Engineer: The target is a YlbF family regulator from Eubacteriales: MSALDKAFEMCIELGKIVAQTEEYKRFKESEYKLLHDEEARSLIENLQVLQMENQKKKLAGLEPTKEEEDKLKDMEKLALQNPLVKVSHYSNTKFHELMKTISSKIKEGITSCEK

The starting binder is this nanobody: QVQLVESGGGSVQAGGSLRLSCAASGNISSFNAVGWFRQAPGKEREGVAALSLEYGFTYYADSVKGRFTVSLDNAKNTVYLQMNSLKPEDTALYYCAASTWRLLLGRPKKLFYSYWGQGTQVTVSA

Backbone model:
């Protein structure tokens, strides 16, 4: 078995362990709850509509007005006040931090073999 | 602000292939994920494929797995969807979309995508 084959097998086993972490479980649970809550989904959908409207104006060579930009910012703040949106954002960030740490540990292993 | 423009759609007979392109007019690395969605007449827009830009993780809907491949060309700031073994049920308007959410491991959910192209039509005849 080549060193590369071994590395791939170790990565798969690492993935299995990551799937058992609280960071991953909370990330998946929070996403599920967000997608199945009518109020939280409605807030995100309203935010999307405003973002898409501003994008369409920019594609037409126009800029959103100050009022339109402020409306978007207000909707973003409103969405983040929803408990499920807030938890989903937080748990997504924590899982991302876990993945960054894993990448850092791989780098540490590589550099440990350099002088 | 990044703009997304799809191209490469068209008509093809069943069994044929098409490659869709999604050119970003800004720095596509400002997003965390790019996905391809499709909408057939009278149906809801559904996620087809997605690519995590930071980690390179890919996702494919079961209906296209093994037939479609999503990829990124960083030098051209372009995401591709290679569609092989096309079937009439693949007929739809195809959208490229981008997300600022870290969508690492899941089916692309349109709820999390806020930047969309205008779509390119794919028609597959029997």
């Amino acid at each position: 078995m080549s060193a590369l084959d071994k590395a791939f097998e170790m990565c798969i086993e690492l993935g299995k362990i990551v799937a058992q972490t609280e960071e991953y479980k909370r990330f998946k649970e929070s996403e599920y709850k967000l997608l199945h809550d009518e109020e939280a989904r409605s807030l995100i959908e309203n935010l999307q509509v405003l973002q898409m409207e501003n994008q369409k104006k920019k594609l037409a060579g126009l800029e959103p007005t100050k009022e339109e930009e402020d409306k978007l910012k207000d909707m973003e703040k409103l969405a983040l006040q929803n408990p499920l949106v807030k938890v989903s954002h937080y748990s997504n960030t924590k899982f991302h931090e876990l993945m960054k740490t894993i990448s850092s540990k791989i780098k540490e292993g590589i550099t440990s073999c350099e002088k | 602000q990044v703009q997304l423009v799809e191209s490469g759609g068209g008509s093809v007979q069943a069994g044929g292939s098409l490659r869709l392109s999604c050119a970003a007019s800004g720095n596509i690395s400002s997003f965390n994920a790019v996905g391809w969605f499709r909408q057939a007449p009278g149906k809801e827009r559904e996620g087809v494929a997605a690519l995590s830009l930071e980690y390179g993780f890919t996702y494919y809907a079961d209906s296209v797995k093994g037939r479609f491949t999503v990829s990124l060309d960083n030098a051209k700031n372009t995401v591709y969807l290679q569609m092989n073994s096309l079937k009439p049920e693949d007929t739809a308007l195809y959208y490229c979309a981008a997300s600022t959410w870290r969508l690492l491991l899941g089916r692309p959910k349109k709820l999390f995508y806020s930047y969309w192209g205008q779509g390119t039509q794919v028609t597959v005849s029997a």

Where do they meet?

Analyst: On the target's helices. The binder's CDR3 loop covers hydrophobic patches around target L35 and F95 and hydrogen-bonds through its backbone to Q48 and N92. CDR2 meets target H96, M99 and K100. Numbering is sequential along each chain, with no antibody scheme. All structures and binding effects here are computed, not measured.

Engineer: Each round edits the best design so far, the parent sequence. What does S114D in CDR3 do?

Analyst: It underperforms in silico and is dropped. Serine hydrogen-bonds to target Q51, whereas the aspartate variant cannot be placed reliably. A negative charge may be unwelcome here.

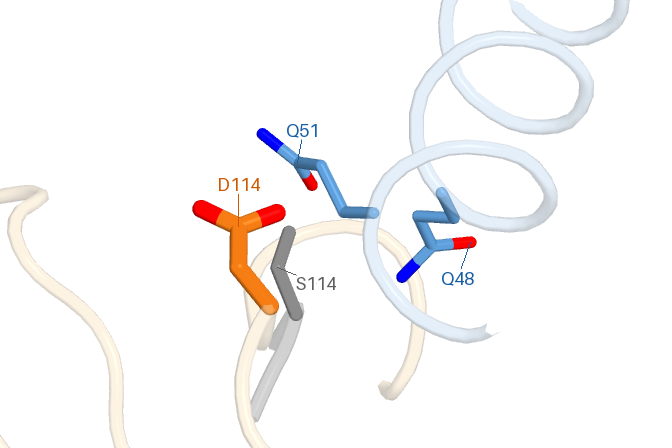
S114D near target Q48 and Q51, with the old side chain gray, the new one orange and target residues blue. These views use one predicted model apiece and draw its polar contacts as dashes; the text follows the consensus of the predictions, so the two can differ.

Engineer: And L103F, in the same loop?

Analyst: It is expected to be a stronger binder and is kept. Leucine has no steady contact, but phenylalanine rests against target F27, F95 and M99, and its backbone bonds to N92. The larger ring probably reaches a hydrophobic patch that leucine misses. Binder W101 also gains contacts, though L105 leaves target F95.

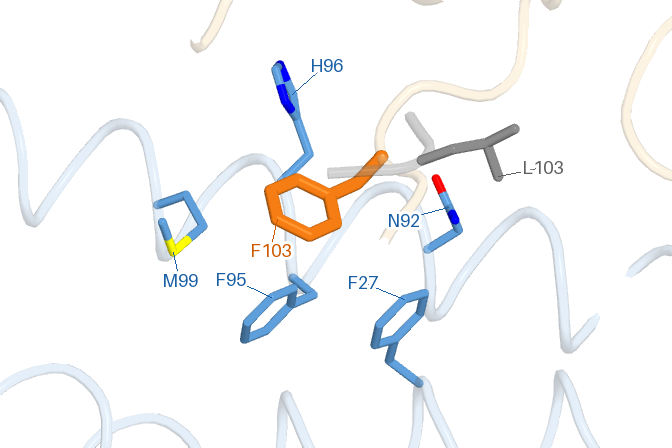
L103F among target F27, N92, F95 and M99.

Engineer: What about Y113T, late in CDR3?

Analyst: It underperforms badly in silico, so tyrosine stays. Y113 bonds to target Q48, while the threonine variant has no dependable pose. That bond uses the backbone, so it does not explain why the side chain matters.

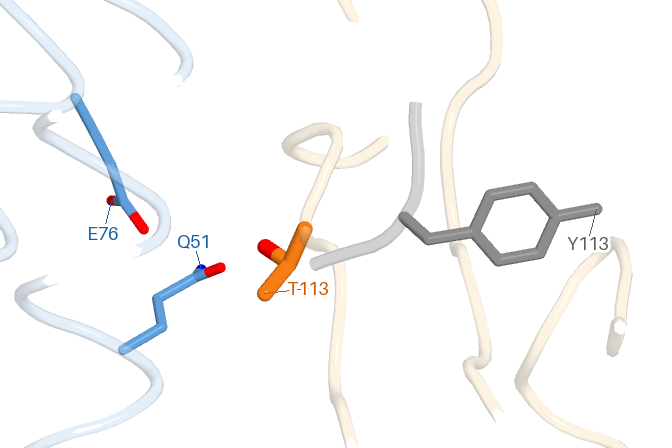
Y113T with target Q51 and E76.

Engineer: How does nearby L111V fare?

Analyst: It is expected to be a far weaker binder and is discarded. Leucine nestles against target L35, R41 and I44 and makes a backbone bond to Q48. With valine the binder's placement becomes uncertain, suggesting that this spot needs leucine's reach.

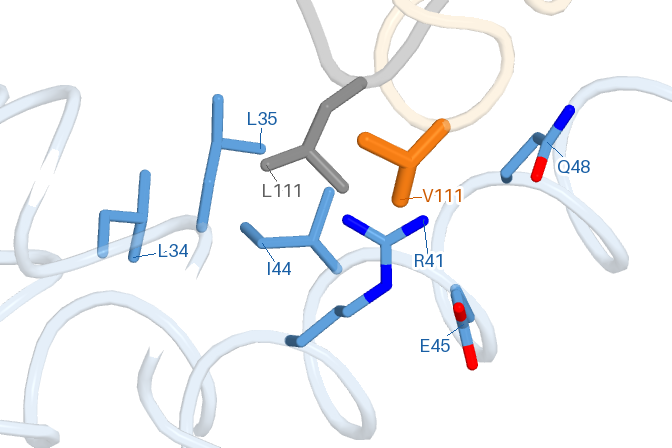
L111V beside target L35, R41, I44 and Q48.

Engineer: Over in CDR2, Y55F?

Analyst: It outperforms in silico and joins the parent sequence. Removing the hydroxyl costs the hydrogen bonds to target H96, but the ring still touches H96 and M99 and adds K100. Binder E54 now bonds to that histidine, perhaps making the hydroxyl dispensable.

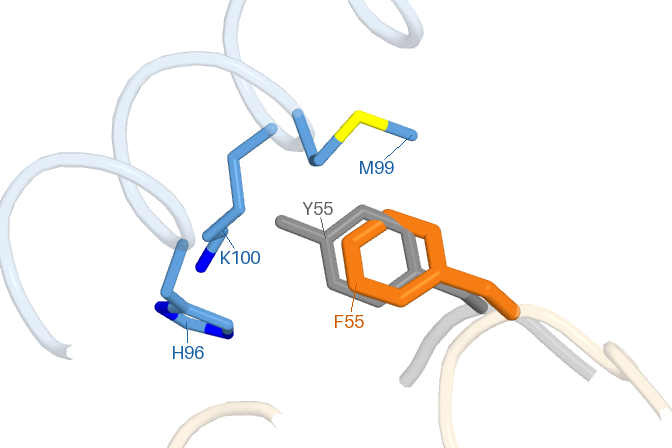
Y55F beside target H96, M99 and K100.

Engineer: Back in CDR3, what does F103T do?

Analyst: A weaker binder is expected, so F103 remains. Threonine keeps target F27, F95 and the backbone bond to N92, but loses H96 and M99. It seems too small to span the patch.

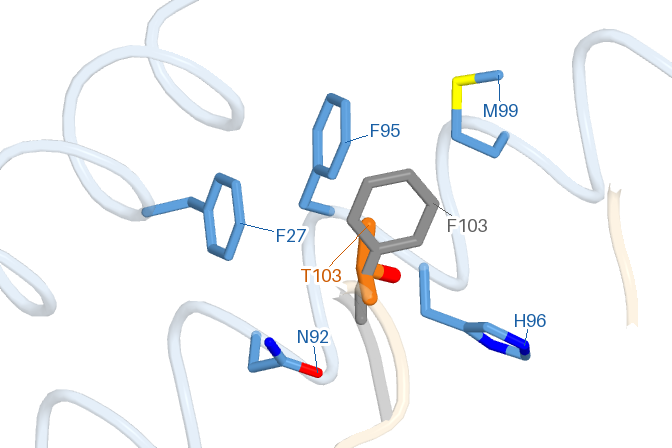
F103T among target F27, F95, H96 and M99.

Engineer: And the CDR3 pair R102Y+K110P?

Analyst: It outperforms in silico, and both edits carry forward. Arginine lies against target T93 and H96 with a backbone bond to N92; tyrosine instead touches F27, E31 and N92 and hydrogen-bonds to E31. Lysine only grazes target Q48, whereas proline's backbone bonds to it, possibly helped by a stiffer loop. Neither edit can be credited alone.

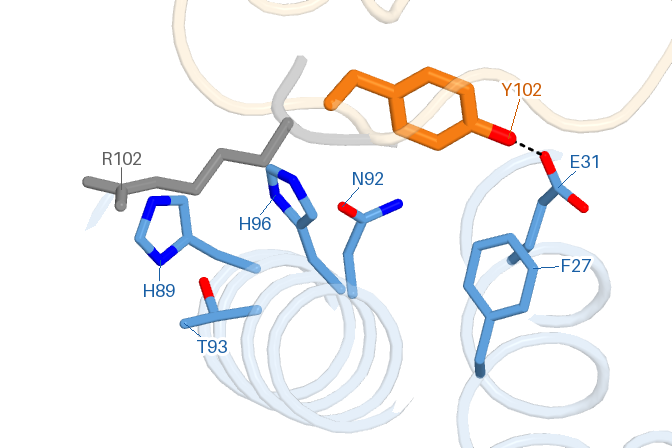
R102Y with target F27, E31, N92 and H96.

Engineer: What about F55L+L111N, one in each loop?

Analyst: That is expected to be a much weaker binder, and neither edit is kept. Position 55 loses target H96 and K100, retaining M99. Position 111 retains target L35 but loses R41, I44, E45 and the Q48 bond. Reduced packing at either site could be responsible.

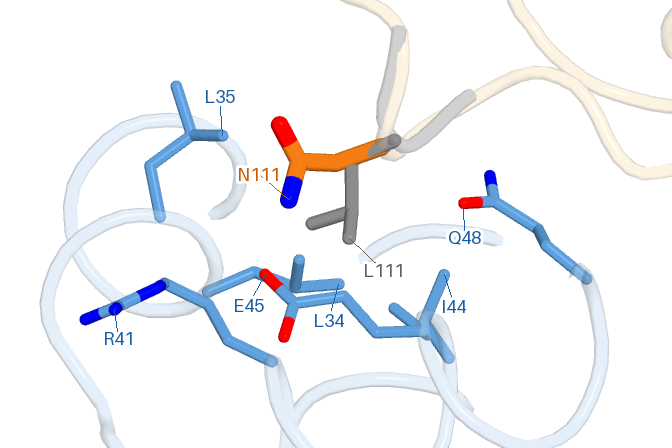
L111N beside target L35, R41, I44 and E45.

Engineer: And F55D by itself?

Analyst: It underperforms heavily in silico and is dropped. Aspartate keeps none of the ring's contacts with target H96, M99 and K100, and binder E54 and F57 lose packing too. Even with a lysine nearby, this surface apparently prefers a ring to a small acid.

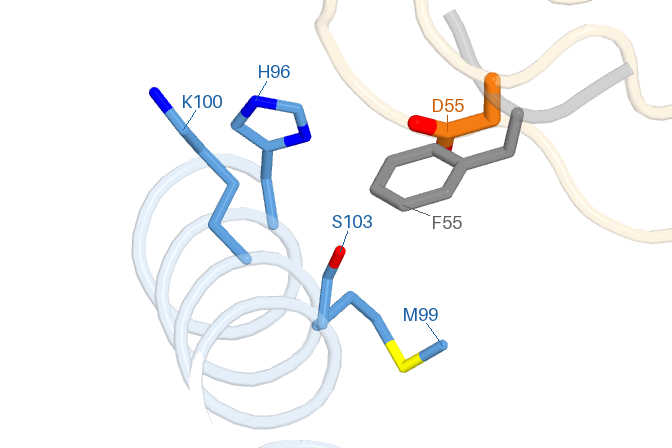
F55D near target H96, M99, K100 and S103.

Engineer: How does F112L in CDR3 compare?

Analyst: It performs about the same in silico, so the parent sequence stands. Phenylalanine touches target E31, L34 and L35, and leucine only E31. The lost contacts may contribute little.

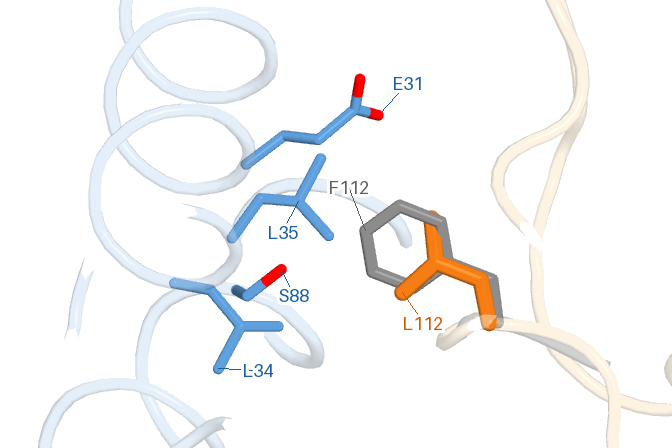
F112L beside target E31, L34 and L35.

Engineer: What happens with F57Q+P110S, in CDR2 and CDR3?

Analyst: A far weaker binder is expected, and both edits are discarded. Glutamine gives up phenylalanine's contact with target M99, while serine preserves the backbone bond to Q48. Binder E54 and F55 also slip off target K100. Lost hydrophobic contact, a looser loop or both may be the cause.

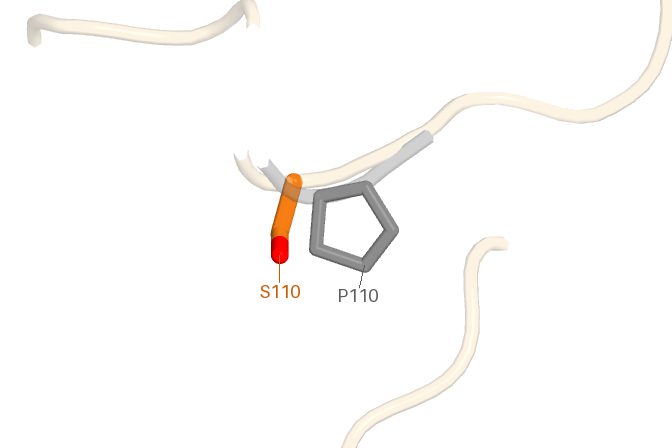
P110S, with no target residue near enough to draw.

Engineer: And F103Y?

Analyst: It underperforms in silico, so phenylalanine stays. Tyrosine keeps target N92, F95, H96 and M99 and also touches F27, but binder F55 and F57 lose target K100 and M99, respectively. Accommodating the hydroxyl may disturb CDR2.

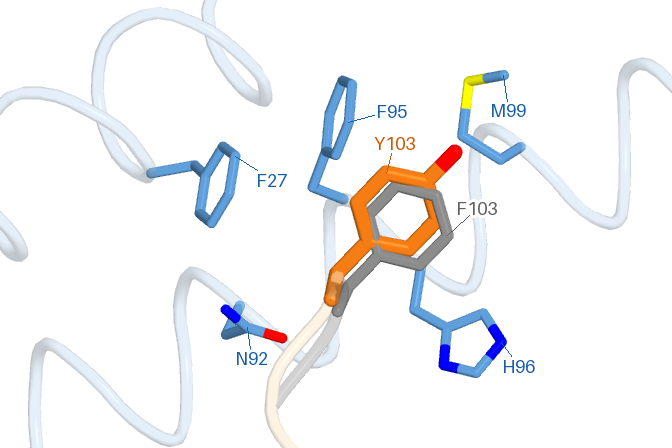
F103Y among target F27, F95, H96 and M99.

Engineer: What does K109Y+S114G do in CDR3?

Analyst: This round is roughly level in silico, and neither edit is adopted. Tyrosine leans on target L35 as lysine does, and glycine, like serine in this parent sequence, only brushes target Q51.

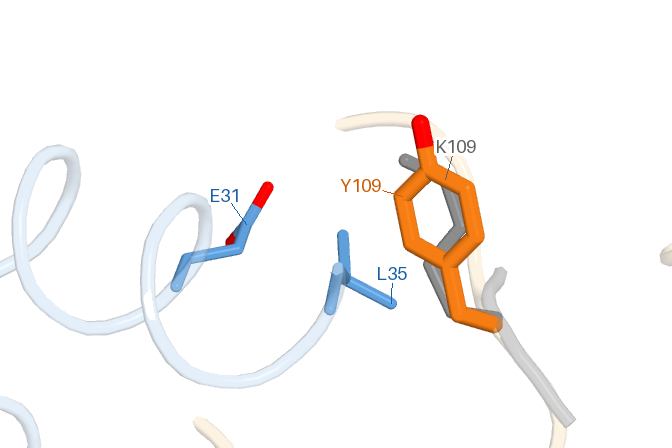
K109Y near target E31 and L35.

Engineer: How about F57M+F112W?

Analyst: The pair underperforms by a wide margin in silico and is dropped. Methionine hardly reaches target M99, where the ring rests. Tryptophan keeps target L34 but loses E31 and L35, and binder L111 loses target L35 and its Q48 bond. The bulkier ring may displace its neighbor, though the two edits' effects cannot be separated.

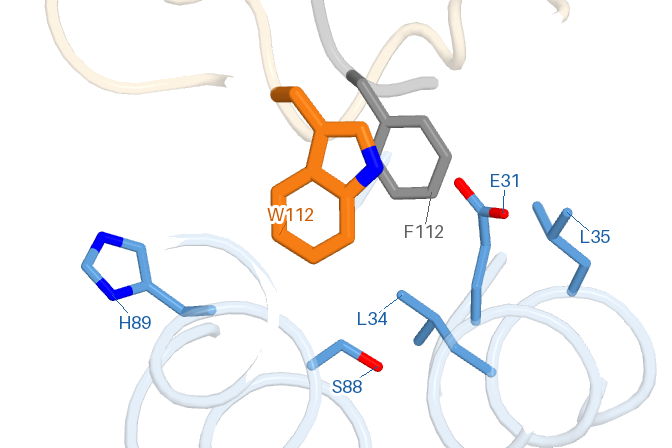
F112W beside target E31, L34, L35 and S88.

Engineer: And the adjacent edits P110Q+L111N?

Analyst: The result is expected to be a much weaker binder, so the parent sequence holds. Both original residues bond to target Q48 through their backbones, and leucine contacts target L35, R41, I44 and E45. The variant finds no convincing pose. That fits a need for leucine, although losing proline may also matter.

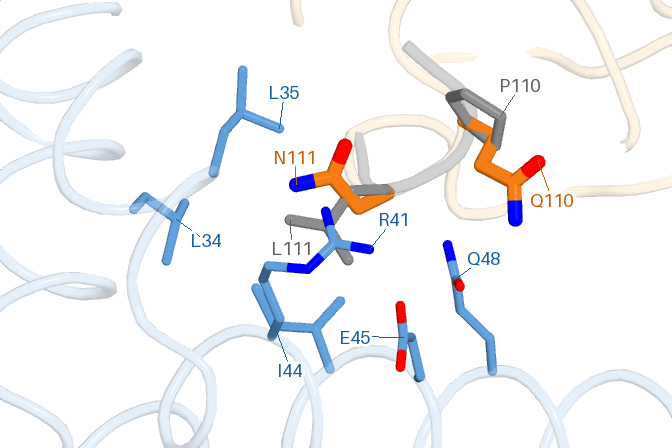
P110Q+L111N with target L35, R41, I44 and Q48.

Engineer: What about K109R+Y113V?

Analyst: It outperforms in silico, and both edits are kept. Arginine touches target L35 like lysine, and valine retains tyrosine's backbone bond to target Q48. Elsewhere, binder E54 and W101 gain packing against target H96 and S88, while binder Y102 loses its bond to target E31. These mixed shifts do not clearly explain the gain, and neither edit is isolated.

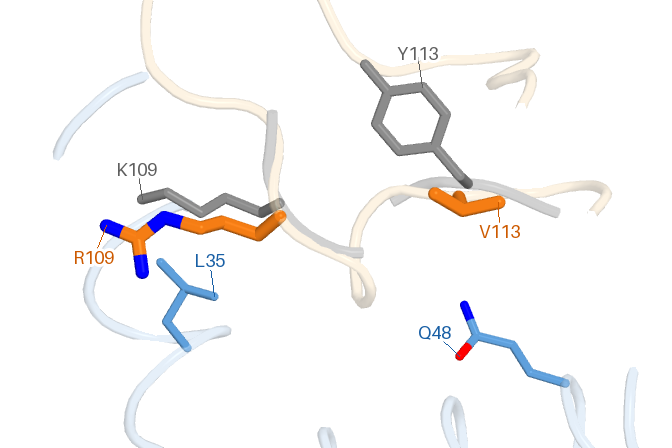
K109R+Y113V near target L35 and Q48.

Engineer: And F112Y?

Analyst: It is expected to be a far weaker binder and is rejected. The ring trades packing against target E31 and L35 for a hydrogen bond to S88, and binder L105 loses target Y24 and F27. Since leucine is tolerated here with little packing, the likelier problem is that the hydroxyl shifts the loop.

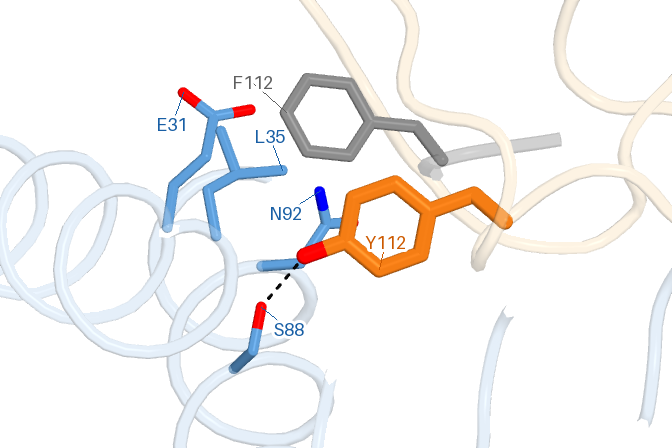
F112Y with target E31, L35, S88 and N92.

Engineer: Which design is best overall?

Analyst: The one carrying Y55F+R102Y+L103F+K109R+K110P+Y113V. It far outperforms the start in silico, with a confidently predicted interface: QVQLVESGGGSVQAGGSLRLSCAASGNISSFNAVGWFRQAPGKEREGVAALSLEFGFTYYADSVKGRFTVSLDNAKNTVYLQMNSLKPEDTALYYCAASTWYFLLGRPRPLFVSYWGQGTQVTVSA

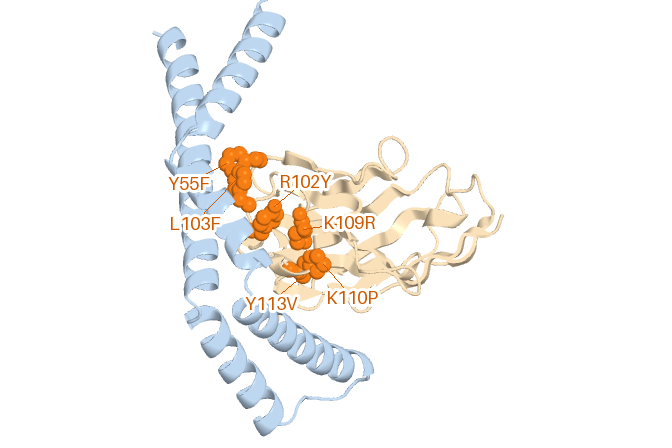
The final complex, with the target pale blue, the binder pale orange and side chains that differ from the start as orange spheres.

Engineer: So what does this target want from a binder?

Analyst: The predictions favor three hydrophobic anchors. Binder position 103 suits phenylalanine, spanning target F27, F95, H96 and M99, with binder W101 and L105 packing alongside. Position 111 suits leucine, against target L35, R41 and I44. In CDR2, position 55 suits phenylalanine over target H96, M99 and K100, probably supported by binder F57.

Backbone bonds to target N92 and Q48 complete the modelled grip. Binder Y102 with P110, and R109 with V113, are favored as pairs, and position 112 accepts phenylalanine or leucine.

The predictions argue against shrinking the anchors or making them polar, against a ring hydroxyl at 55, 103 or 112, and against threonine at 113 or aspartate at 114.